Student: Which surface of the target does this binder cover? The target is an Hpt domain protein from Lysobacter, and the binder is a nanobody.
Target sequence: MKTPGFEPLSRLLRGDAARVRRVLEVFARCTGEDLQQLDRAWASRDWATIGALTHKMKSGCLQIGETSAAEGLASIEREVSAGSADDTLGRIFATTRDELDGVMMRVIAYLAYPDEAGEA
Starting nanobody: QVQLQESGGGLVQAGGSLRLSCAASGSIKYFVAMGWYRQAPGKLRELVAAISDRGKSFYADSVKGRFTISRDNAKNTVYLQMNSLKAEDTAVYYCNASPNYSRDGDKYWGQGTQVTVSS

Backbone model:
């Protein structure tokens, strides 16, 4: 039975479910850590760190086919680079951060399905 | 070593409601996610609903608009309000808590509670 979700990544990996799971495991670990740092950087208005983290996370989101989240991250990166620390940046950040929560929940849901091919 | 205990399952007629509770033996505020999964006979365990440590909820398409997940950090409890129940909601429901997003991280599961929806 095919685990639902992440079809673009699955196509890229030619339907190799074990590789899809490994990519998502790495994504979850790295992006989970990056989100904690991003939240701290946002609270302290550390624009350089925000720029670096959003750039890094954008690449990860594109790799797993989360293009909407990647677009939000790119928008944050552009606004920070332009020095636009205003209400517009605040709204983009809030929207994108909520979207990233959704991405992480979908990854958790995917990884919760049993891997019957088993790595033992 | 957090233990999770589900309650609130049972038999209910279609269209009815149930509220599931998942009580943790320790603080739940440090988990990145808590949620409910279900498994019907002959099917894979599937995510029903999850709630992040930021309070954002995620729902399977099959339950959107009918189920609501919530959390009470003071009581270390997560709830699943199930309205407009259908026969296809019949399953064992499991509470889950994740301390991190990694597959290899510690994950905590309850023992499961049976929900049976009669037509």
């Amino acid at each position: 039975m095919k685990t639902p979700g992440f079809e673009p990544l699955s196509r890229l990996l030619r339907g190799d479910a074990a590789r899809v799971r490994r990519v998502l495991e790495v994504f979850a670990r790295c992006t989970g850590e990056d989100l904690q740092q991003l939240d701290r950087a946002w609270a302290s208005r550390d624009w350089a760190t925000i720029g670096a983290l959003t750039h890094k996370m954008k690449s990860g989101c594109l790799q797993i086919g989360e293009t909407s989240a990647a677009e939000g991250l790119a928008s944050i990166e552009r606004e920070v680079s332009a020095g636009s620390a205003d209400d517009t940046l605040g709204r983009i950040f809030a929207t994108t951060r909520d979207e990233l929560d959704g991405v992480m929940m979908r990854v958790i849901a995917y990884l919760a399905y049993p891997d019957e091919a088993g790595e033992a | 070593q957090v233990q999770l205990q589900e309650s609130g399952g049972g038999l209910v007629q279609a269209g009815g409601s149930l509220r599931l509770s998942c009580a943790a033996s320790g603080s739940i505020k440090y988990f990145v996610a808590m949620g409910w999964y279900r498994q019907a006979p002959g099917k894979l365990r599937e995510l029903v609903a999850a709630i992040s440590d930021r309070g954002k909820s995620f729902y399977a398409d099959s339950v959107k608009g009918r189920f609501t997940i919530s959390r009470d950090n003071a009581k270390n409890t997560v709830y699943l309000q199930m309205n407009s129940l259908k026969a296809e909601d019949t399953a064992v429901y499991y509470c889950n808590a994740s301390p991190n997003y990694s597959r290899d991280g510690d994950k905590y599961w309850g023992q499961g509670t049976q929900v049976t929806v009669s037509s």

Tutor: Mostly one helical face. The target's M105 sits in the middle of it, touched by the binder's A33, S52, F58 and Y101. Beside it is an acidic patch: the target's D101 takes a hydrogen bond from S52 and a salt bridge from R54, which also pairs with D39. Y101, in the third binding loop (CDR3), reaches A28, G32, M104 and I108 as well. At the far end, the nanobody's framework residues L47, Y37 and L44 rest on the target's A109, A112 and P114. Residues are counted straight along each chain, not by an antibody scheme. Structures and binding effects here are all computed predictions; none has been measured.

Student: The first replacement is K56->I, in the second loop (CDR2). K56 lies against the target's D101. What happens?

Tutor: It is strongly favored by the calculation, so I56 enters the template. I56 touches D98 as well as D101, while F58 loses its contact with M105. The wider contact may help, but the contacts don't fully explain why giving up a positive charge beside two acids pays off.

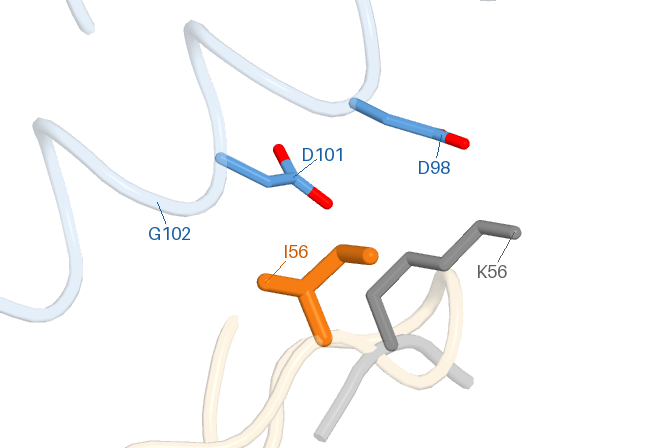
K56->I on the binder, with the old side chain in gray, the new one in orange and the target's D98, D101 and G102 in blue. Dashes in these pictures mark polar contacts in a single prediction; only those that persist from model to model count as bonds in the text.

Student: Next is S52->N, also in CDR2. S52 hydrogen-bonds to the target's D101 and touches M105 too. How does asparagine do?

Tutor: It is disfavored by the calculation, and the template keeps S52. N52 still hydrogen-bonds to D101 and touches M105, and F58 regains M105. However, A33 lets go of M105 and I56 lets go of D98. Asparagine's extra bulk may disturb these neighbors.

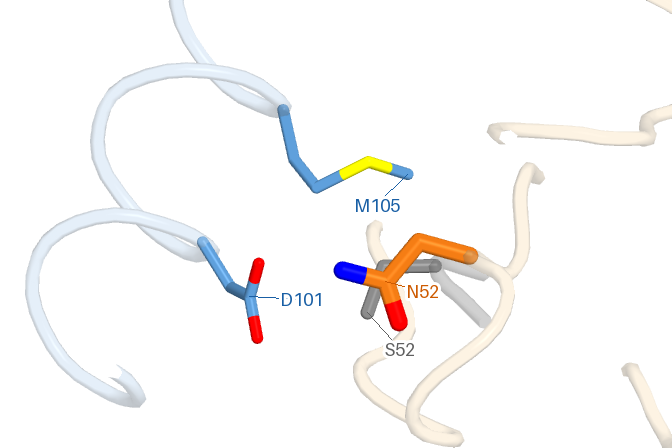
S52->N on the binder, near the target's D101 and M105.

Student: Now a pair: I56->K and R103->H. I56 touches the target's D98 and D101. R103, in CDR3, forms a salt bridge with E25 and sits near the like-charged R21.

Tutor: The pair is computed to be unfavorable, so neither change is kept. K56 gains a salt bridge with D98 and touches D101 and G102, while H103 touches E25 and L111. Meanwhile R54 loses its salt bridges to D98 and D101. Perhaps two positive side chains compete for the same acids, though the pair can't be split into separate effects.

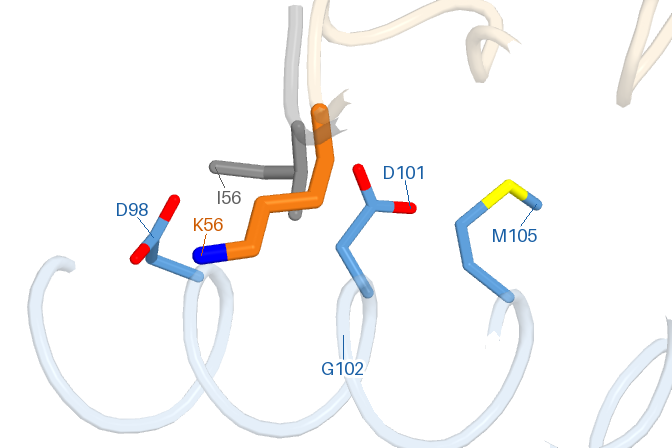
I56->K on the binder, with the target's D98, D101, G102 and M105.

Student: What about D53->R in CDR2? D53 sits close to the target's D101, acid near acid.

Tutor: The calculation sees no real difference, and the template stays as it is. R53 forms a salt bridge with D39 but comes near the like-charged R97, and R54 loses its bridge to D101. The gain and the losses plausibly offset each other.

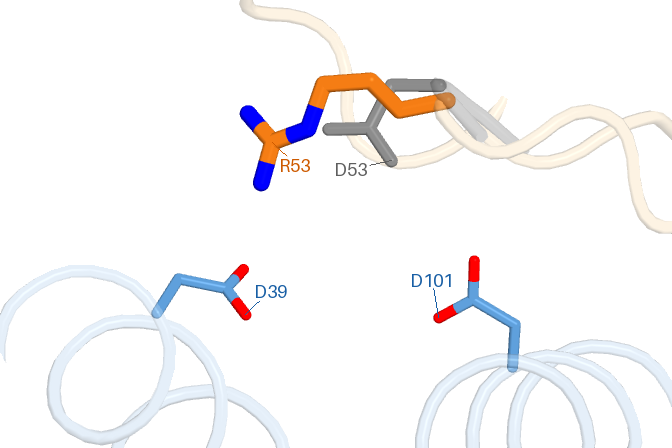
D53->R on the binder, with the target's D39 and D101.

Student: This round has two CDR3 replacements, S98->L and Y101->W. S98 has no steady contact with the target. Y101 touches A28, G32, M104, M105 and I108.

Tutor: Together they are favored by the calculation, and both join the template. L98 now touches I108. W101 keeps all of the tyrosine's contacts except A28. Around them, I56 and F58 pick up M105 and E46 reaches Y113, while A33 loses M105. More nonpolar contact is a reasonable explanation, but credit can't be divided between the two.

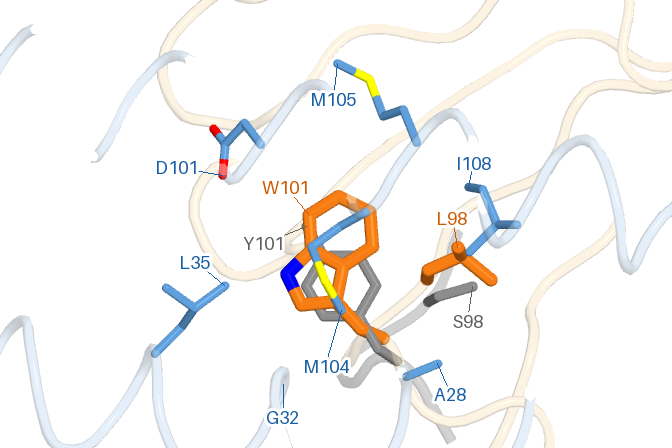
Y101->W and S98->L on the binder, facing target residues that include G32, M104, M105 and I108.

Student: Y30->S is in the first loop (CDR1), where Y30 has no steady contact with the target. Does it matter?

Tutor: It does: the replacement is strongly disfavored by the calculation, and Y30 stays. S30 makes no steady contact either, so the contacts give no explanation. A residue can matter to a prediction without touching the target.

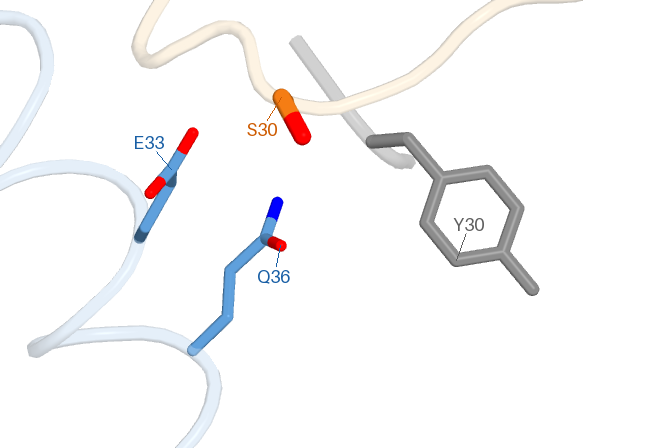
Y30->S on the binder, with the old binder laid onto the new pose near the target's E33 and Q36.

Student: Back to CDR3 with W101->L. The tryptophan touches the target's G32, M104, M105 and I108. Is leucine enough?

Tutor: Leucine is computed to be strongly unfavorable, and W101 remains. The model doesn't settle on a reliable placement, so no contacts can be read for L101. Leucine is nonpolar too, but smaller and without an aromatic ring, which may leave this spot poorly filled.

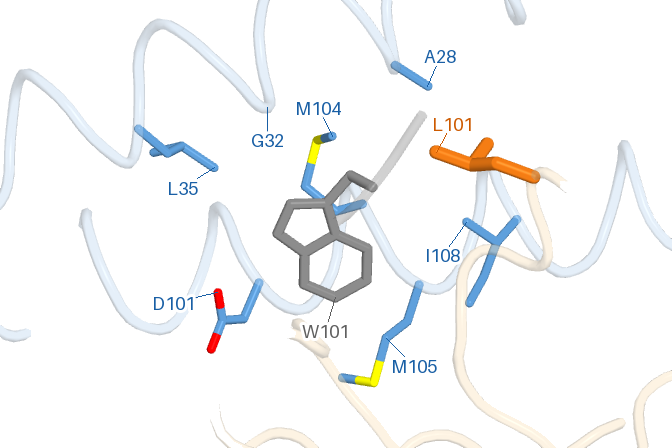
W101->L on the binder, laid onto the earlier design's pose, with target residues including G32, M104, M105 and I108.

Student: Three replacements come together here: S52->N, F58->Y and S102->N. S52 hydrogen-bonds to the target's D101 and touches M105, F58 touches M105, R106 and A109, and S102 in CDR3 touches R29.

Tutor: The trio is strongly disfavored by the calculation, so the template is unchanged. N52 keeps the hydrogen bond and M105, and Y58 keeps all three of its contacts, but N102 hardly reaches R29. I56 loses D98 and M105, against small gains by L44 on M1 and W101 on A28. The weakened I56 contact may contribute. S52->N was also unfavorable alone, but the other two aren't isolated.

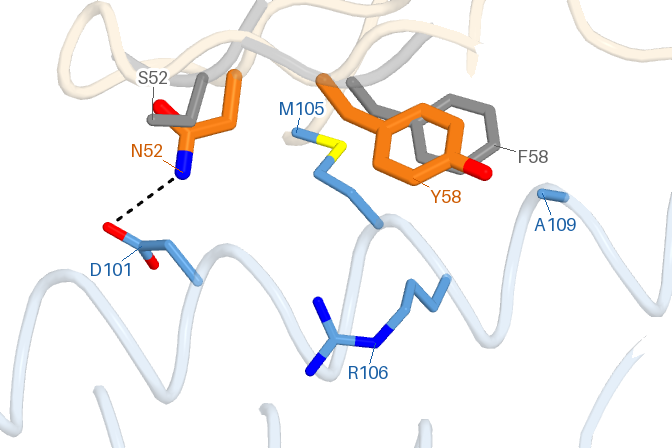
F58->Y and S52->N on the binder, with the target's D101, M105, R106 and A109.

Student: Now I56->P with W101->H. I56 touches the target's D98, D101 and M105; W101 touches G32, M104, M105 and I108.

Tutor: This pair is computed to be strongly unfavorable and is dropped. The predicted placement is too uncertain to assign contacts to P56 or H101. Both replacements give up nonpolar side-chain surface, a possible cause, but this round can't say which one matters more.

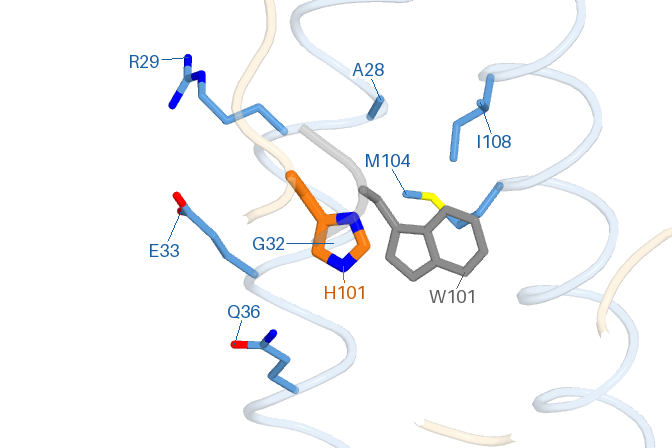
W101->H on the binder, with target residues including A28, G32, M104 and I108.

Student: Then W101->H by itself, with the same tryptophan contacts at stake?

Tutor: Also strongly disfavored by the calculation, so W101 stays. Again the pose is unreliable. Histidine is aromatic but smaller and more polar, which probably suits this largely nonpolar spot less well. The histidine alone is therefore enough to spoil the prediction, while the proline's share remains unknown.

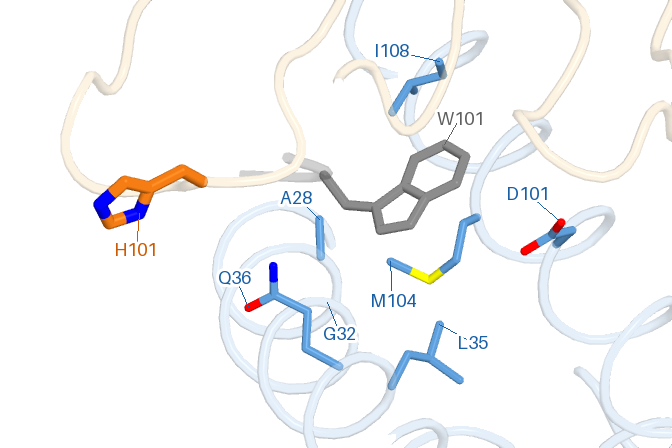
W101->H on the binder, laid onto the earlier design's pose, with target residues including G32, M104 and I108.

Student: Another trio: A50->I, R54->P and R103->M. A50, in CDR2, only grazes the target's M105. R54 bridges D98 and D101 and lies along R97. R103 bridges E25.

Tutor: The set is strongly disfavored by the calculation, and none of it is carried forward. I50 settles against M105 and M103 finds A28, I108 and L111, yet P54 is left with only a faint touch on D101. Proline has no charge to replace the arginine's salt bridges, a likely part of the loss, though the three aren't separated.

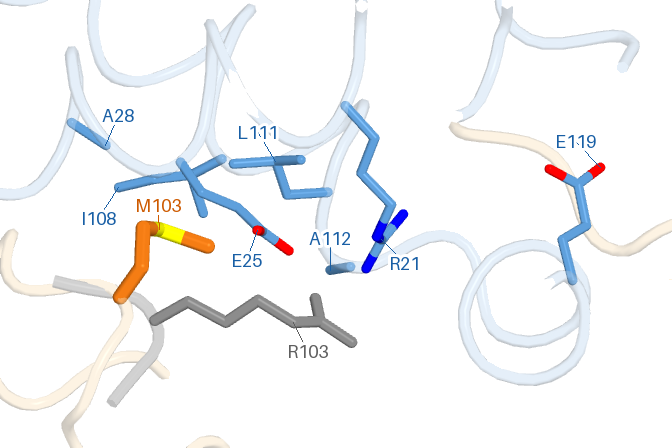
R103->M on the binder, with target residues including R21, E25, A28, I108 and L111.

Student: This round combines F58->I, L98->A and R103->V. F58 touches the target's M105, R106 and A109, L98 touches I108, and R103 has its salt bridge with E25.

Tutor: The combination is favored by the calculation, and all three become part of the template. I58 keeps M105 and R106 but not A109, A98 barely meets I108, and V103 has no steady contact. In compensation, A33 touches M105 and Y37 touches A109. On balance these contacts don't explain the gain, and no single replacement can claim it.

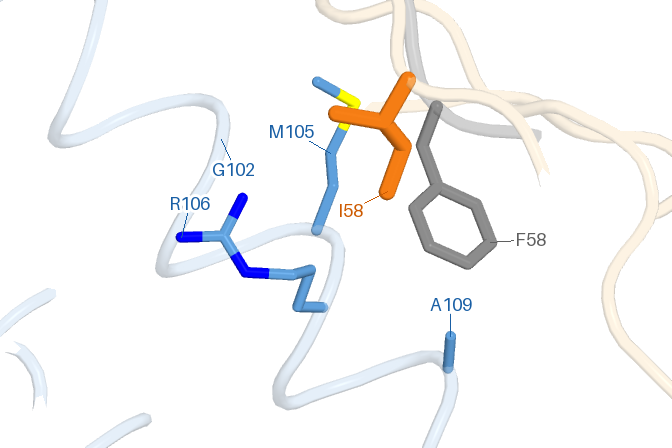
F58->I on the binder, with the target's G102, M105, R106 and A109.

Student: Next, I56->R, W101->Y and K107->Q. I56 touches the target's D98, D101 and M105, W101 touches G32, M104, M105 and I108, and K107 in CDR3 only skims I108, L111 and A112.

Tutor: Together they are disfavored by the calculation, so the template stands. R56 holds the same three residues. Q107's side chain hydrogen-bonds to the backbone of I108, and N100's does the same to G32. But Y101 moves to A28, R29 and L111, leaving all four of the tryptophan's partners. That shift may be costly, although the round doesn't isolate it.

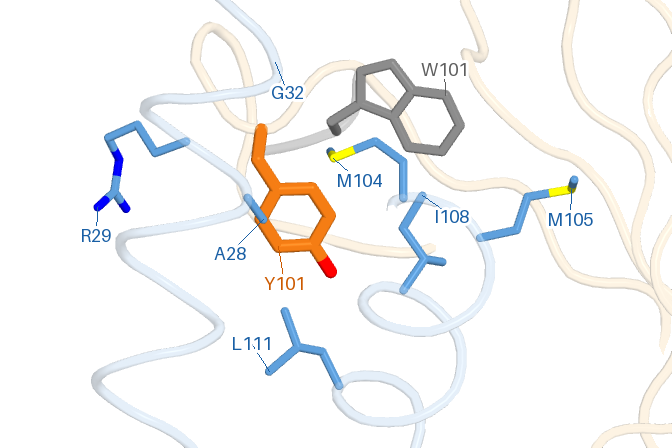
W101->Y on the binder, with target residues including A28, R29, G32, M105 and L111.

Student: What does R54->E do? R54 has salt bridges to the target's D98 and D101 and lies against the like-charged R97.

Tutor: It is computed to be strongly unfavorable, and R54 is retained. No dependable pose emerges for E54. The likely reason is charge: glutamate is negative, so it would repel D98 and D101 rather than pair with them.

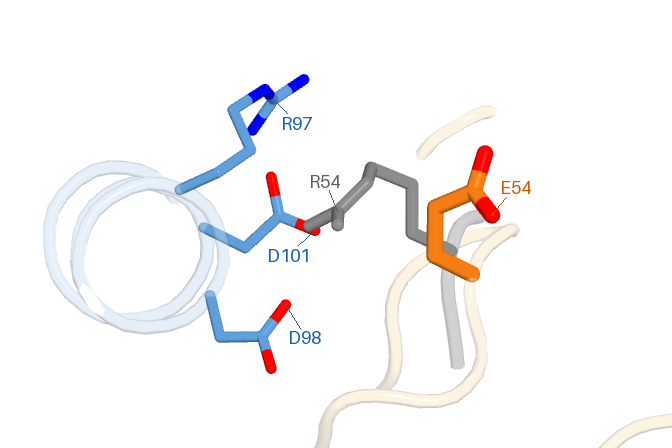
R54->E on the binder, laid onto the earlier design's pose, with the target's R97, D98 and D101.

Student: And R54->Y, which is neutral but can still hydrogen-bond? The arginine's contacts are the same as before.

Tutor: Tyrosine is strongly disfavored by the calculation too, so the template doesn't change. Y54 hydrogen-bonds to D39 and R97 and touches R97 and D101. Even so, it can't form the salt bridges, which probably matters here. L44 also loses Y113, and A50 loses M105.

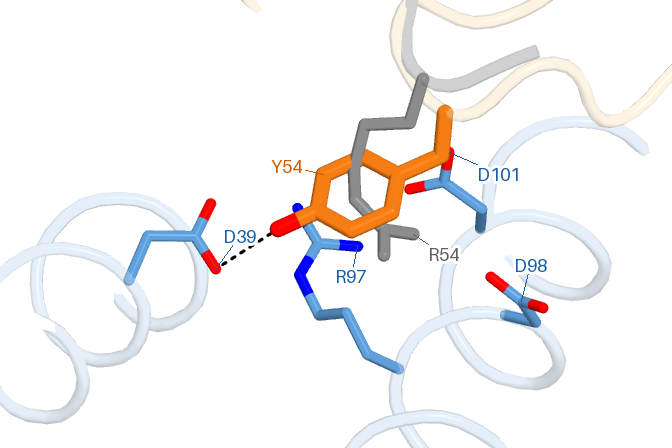
R54->Y on the binder, with the target's D39, R97, D98 and D101.

Student: Three CDR2 replacements follow: A50->K, R54->D and S57->W. A50 now touches the target's M105, R54 keeps its two salt bridges, and S57 just brushes M105.

Tutor: The trio is computed to be strongly unfavorable and goes no further. The pose is too uncertain to read contacts for any of the three. D54 would bring a negative charge to an acidic patch, a plausible problem, but K50 and W57 may add to it.

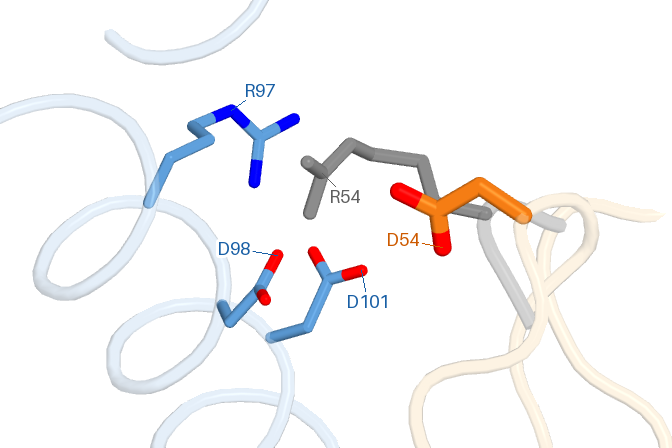
R54->D on the binder, laid onto the earlier design's pose, with the target's R97, D98 and D101.

Student: Now S52->D, S57->T and S102->N. S52 hydrogen-bonds to the target's D101, while S57 and S102 only skim M105 and R29.

Tutor: This set is strongly disfavored by the calculation, and S52, S57 and S102 all stay. D52 still touches D101 and M105, but the hydrogen bond is gone and two negative charges face each other, probably a penalty. T57 and N102 make only faint contacts. A50 also loses M105, and R54 no longer lies against R97. The separate shares are unknown.

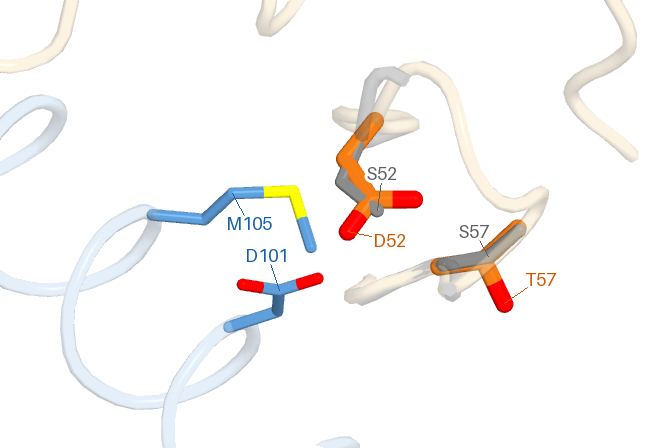
S52->D and S57->T on the binder, with the target's D101 and M105.

Student: W101->Q puts a polar side chain where the tryptophan touches the target's G32, M104, M105 and I108. The result?

Tutor: Glutamine is disfavored by the calculation, and W101 stays once more. Q101 makes no steady contact with the target, and D104 ends up near the like-charged E25. A polar, non-aromatic side chain seems a poor substitute for tryptophan here.

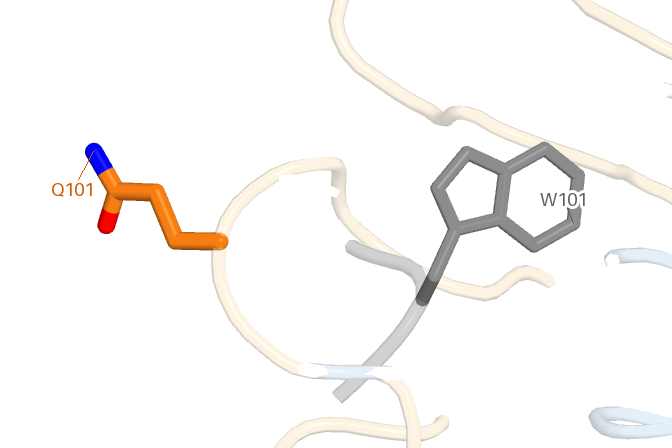
W101->Q on the binder, with the old binder laid onto the new pose and no target residue near enough to be drawn.

Student: One more trio: D53->S, S102->D and D104->A. D53 sits near the target's D101, S102 skims R29, and D104, in CDR3, has a salt bridge with R29.

Tutor: The calculation finds them about even with the template, which is left alone. S53 and A104 have no steady contact, while D102 now lies against R29. An acid at 102 may partly stand in for the one lost at 104.

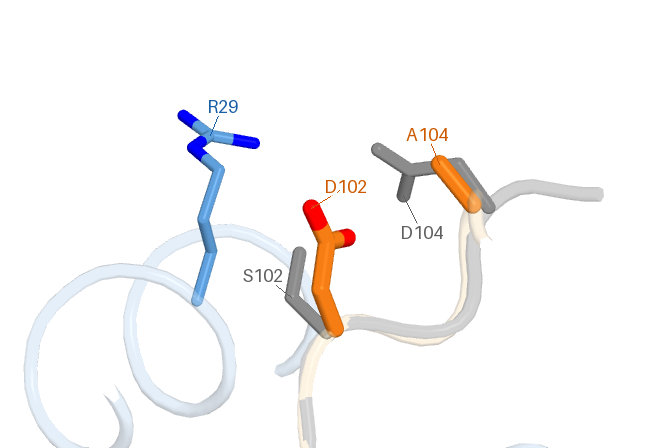
S102->D and D104->A on the binder, with the target's R29.

Student: So which design finishes best?

Tutor: The template set by the F58->I, L98->A and R103->V round. Compared with the start, it carries K56->I, F58->I, S98->A, Y101->W and R103->V, and overall it is strongly favored by the calculation.
Final nanobody: QVQLQESGGGLVQAGGSLRLSCAASGSIKYFVAMGWYRQAPGKLRELVAAISDRGISIYADSVKGRFTISRDNAKNTVYLQMNSLKAEDTAVYYCNAAPNWSVDGDKYWGQGTQVTVSS

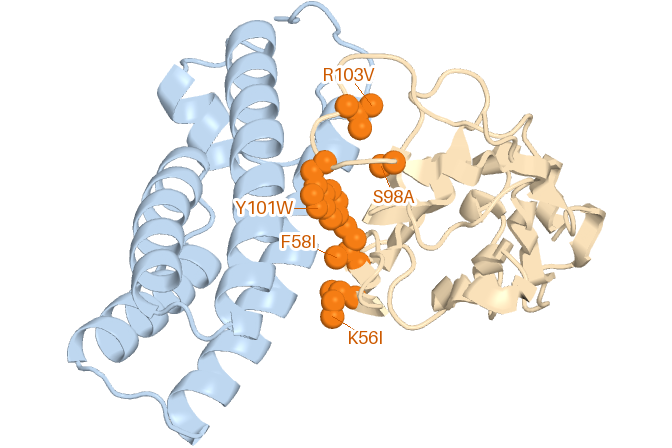
The whole final complex, with the target in pale blue, the binder in pale orange and the side chains that differ from the start as orange spheres.

Student: What does this target want from a binder, then?

Tutor: The predictions favor a large, nonpolar aromatic at 101, against the target's G32, M104, M105 and I108. Leucine, histidine and glutamine each fail there alone. Tryptophan over tyrosine is less certain, since those two were only compared alongside other changes.

Position 54 needs a positive charge for D98 and D101. Glutamate and tyrosine each fail alone, and proline and aspartate appear only in unfavorable sets. Next to it, the predictions favor a small serine at 52, hydrogen-bonded to D101. Asparagine is unfavorable alone, and aspartate sits in an unfavorable trio.

At 56, isoleucine clearly beats lysine in the one direct test. Putting lysine or arginine back was unfavorable, but only with other replacements present. So more positive charge near the acids isn't automatically better.

Elsewhere, be more cautious. Isoleucine at 58, alanine at 98 and valine at 103 arrived together, so their separate value is unknown. Position 53 looks tolerant. Y30 is worth keeping, though its contacts don't say why. The framework residues Y37, L44, L47 and W109 cover the target's far end, from A109 to P114, but were never varied, so their importance is untested.

Above all, the predictions advise against negative charge facing D98 and D101, and against a small or polar side chain in place of W101.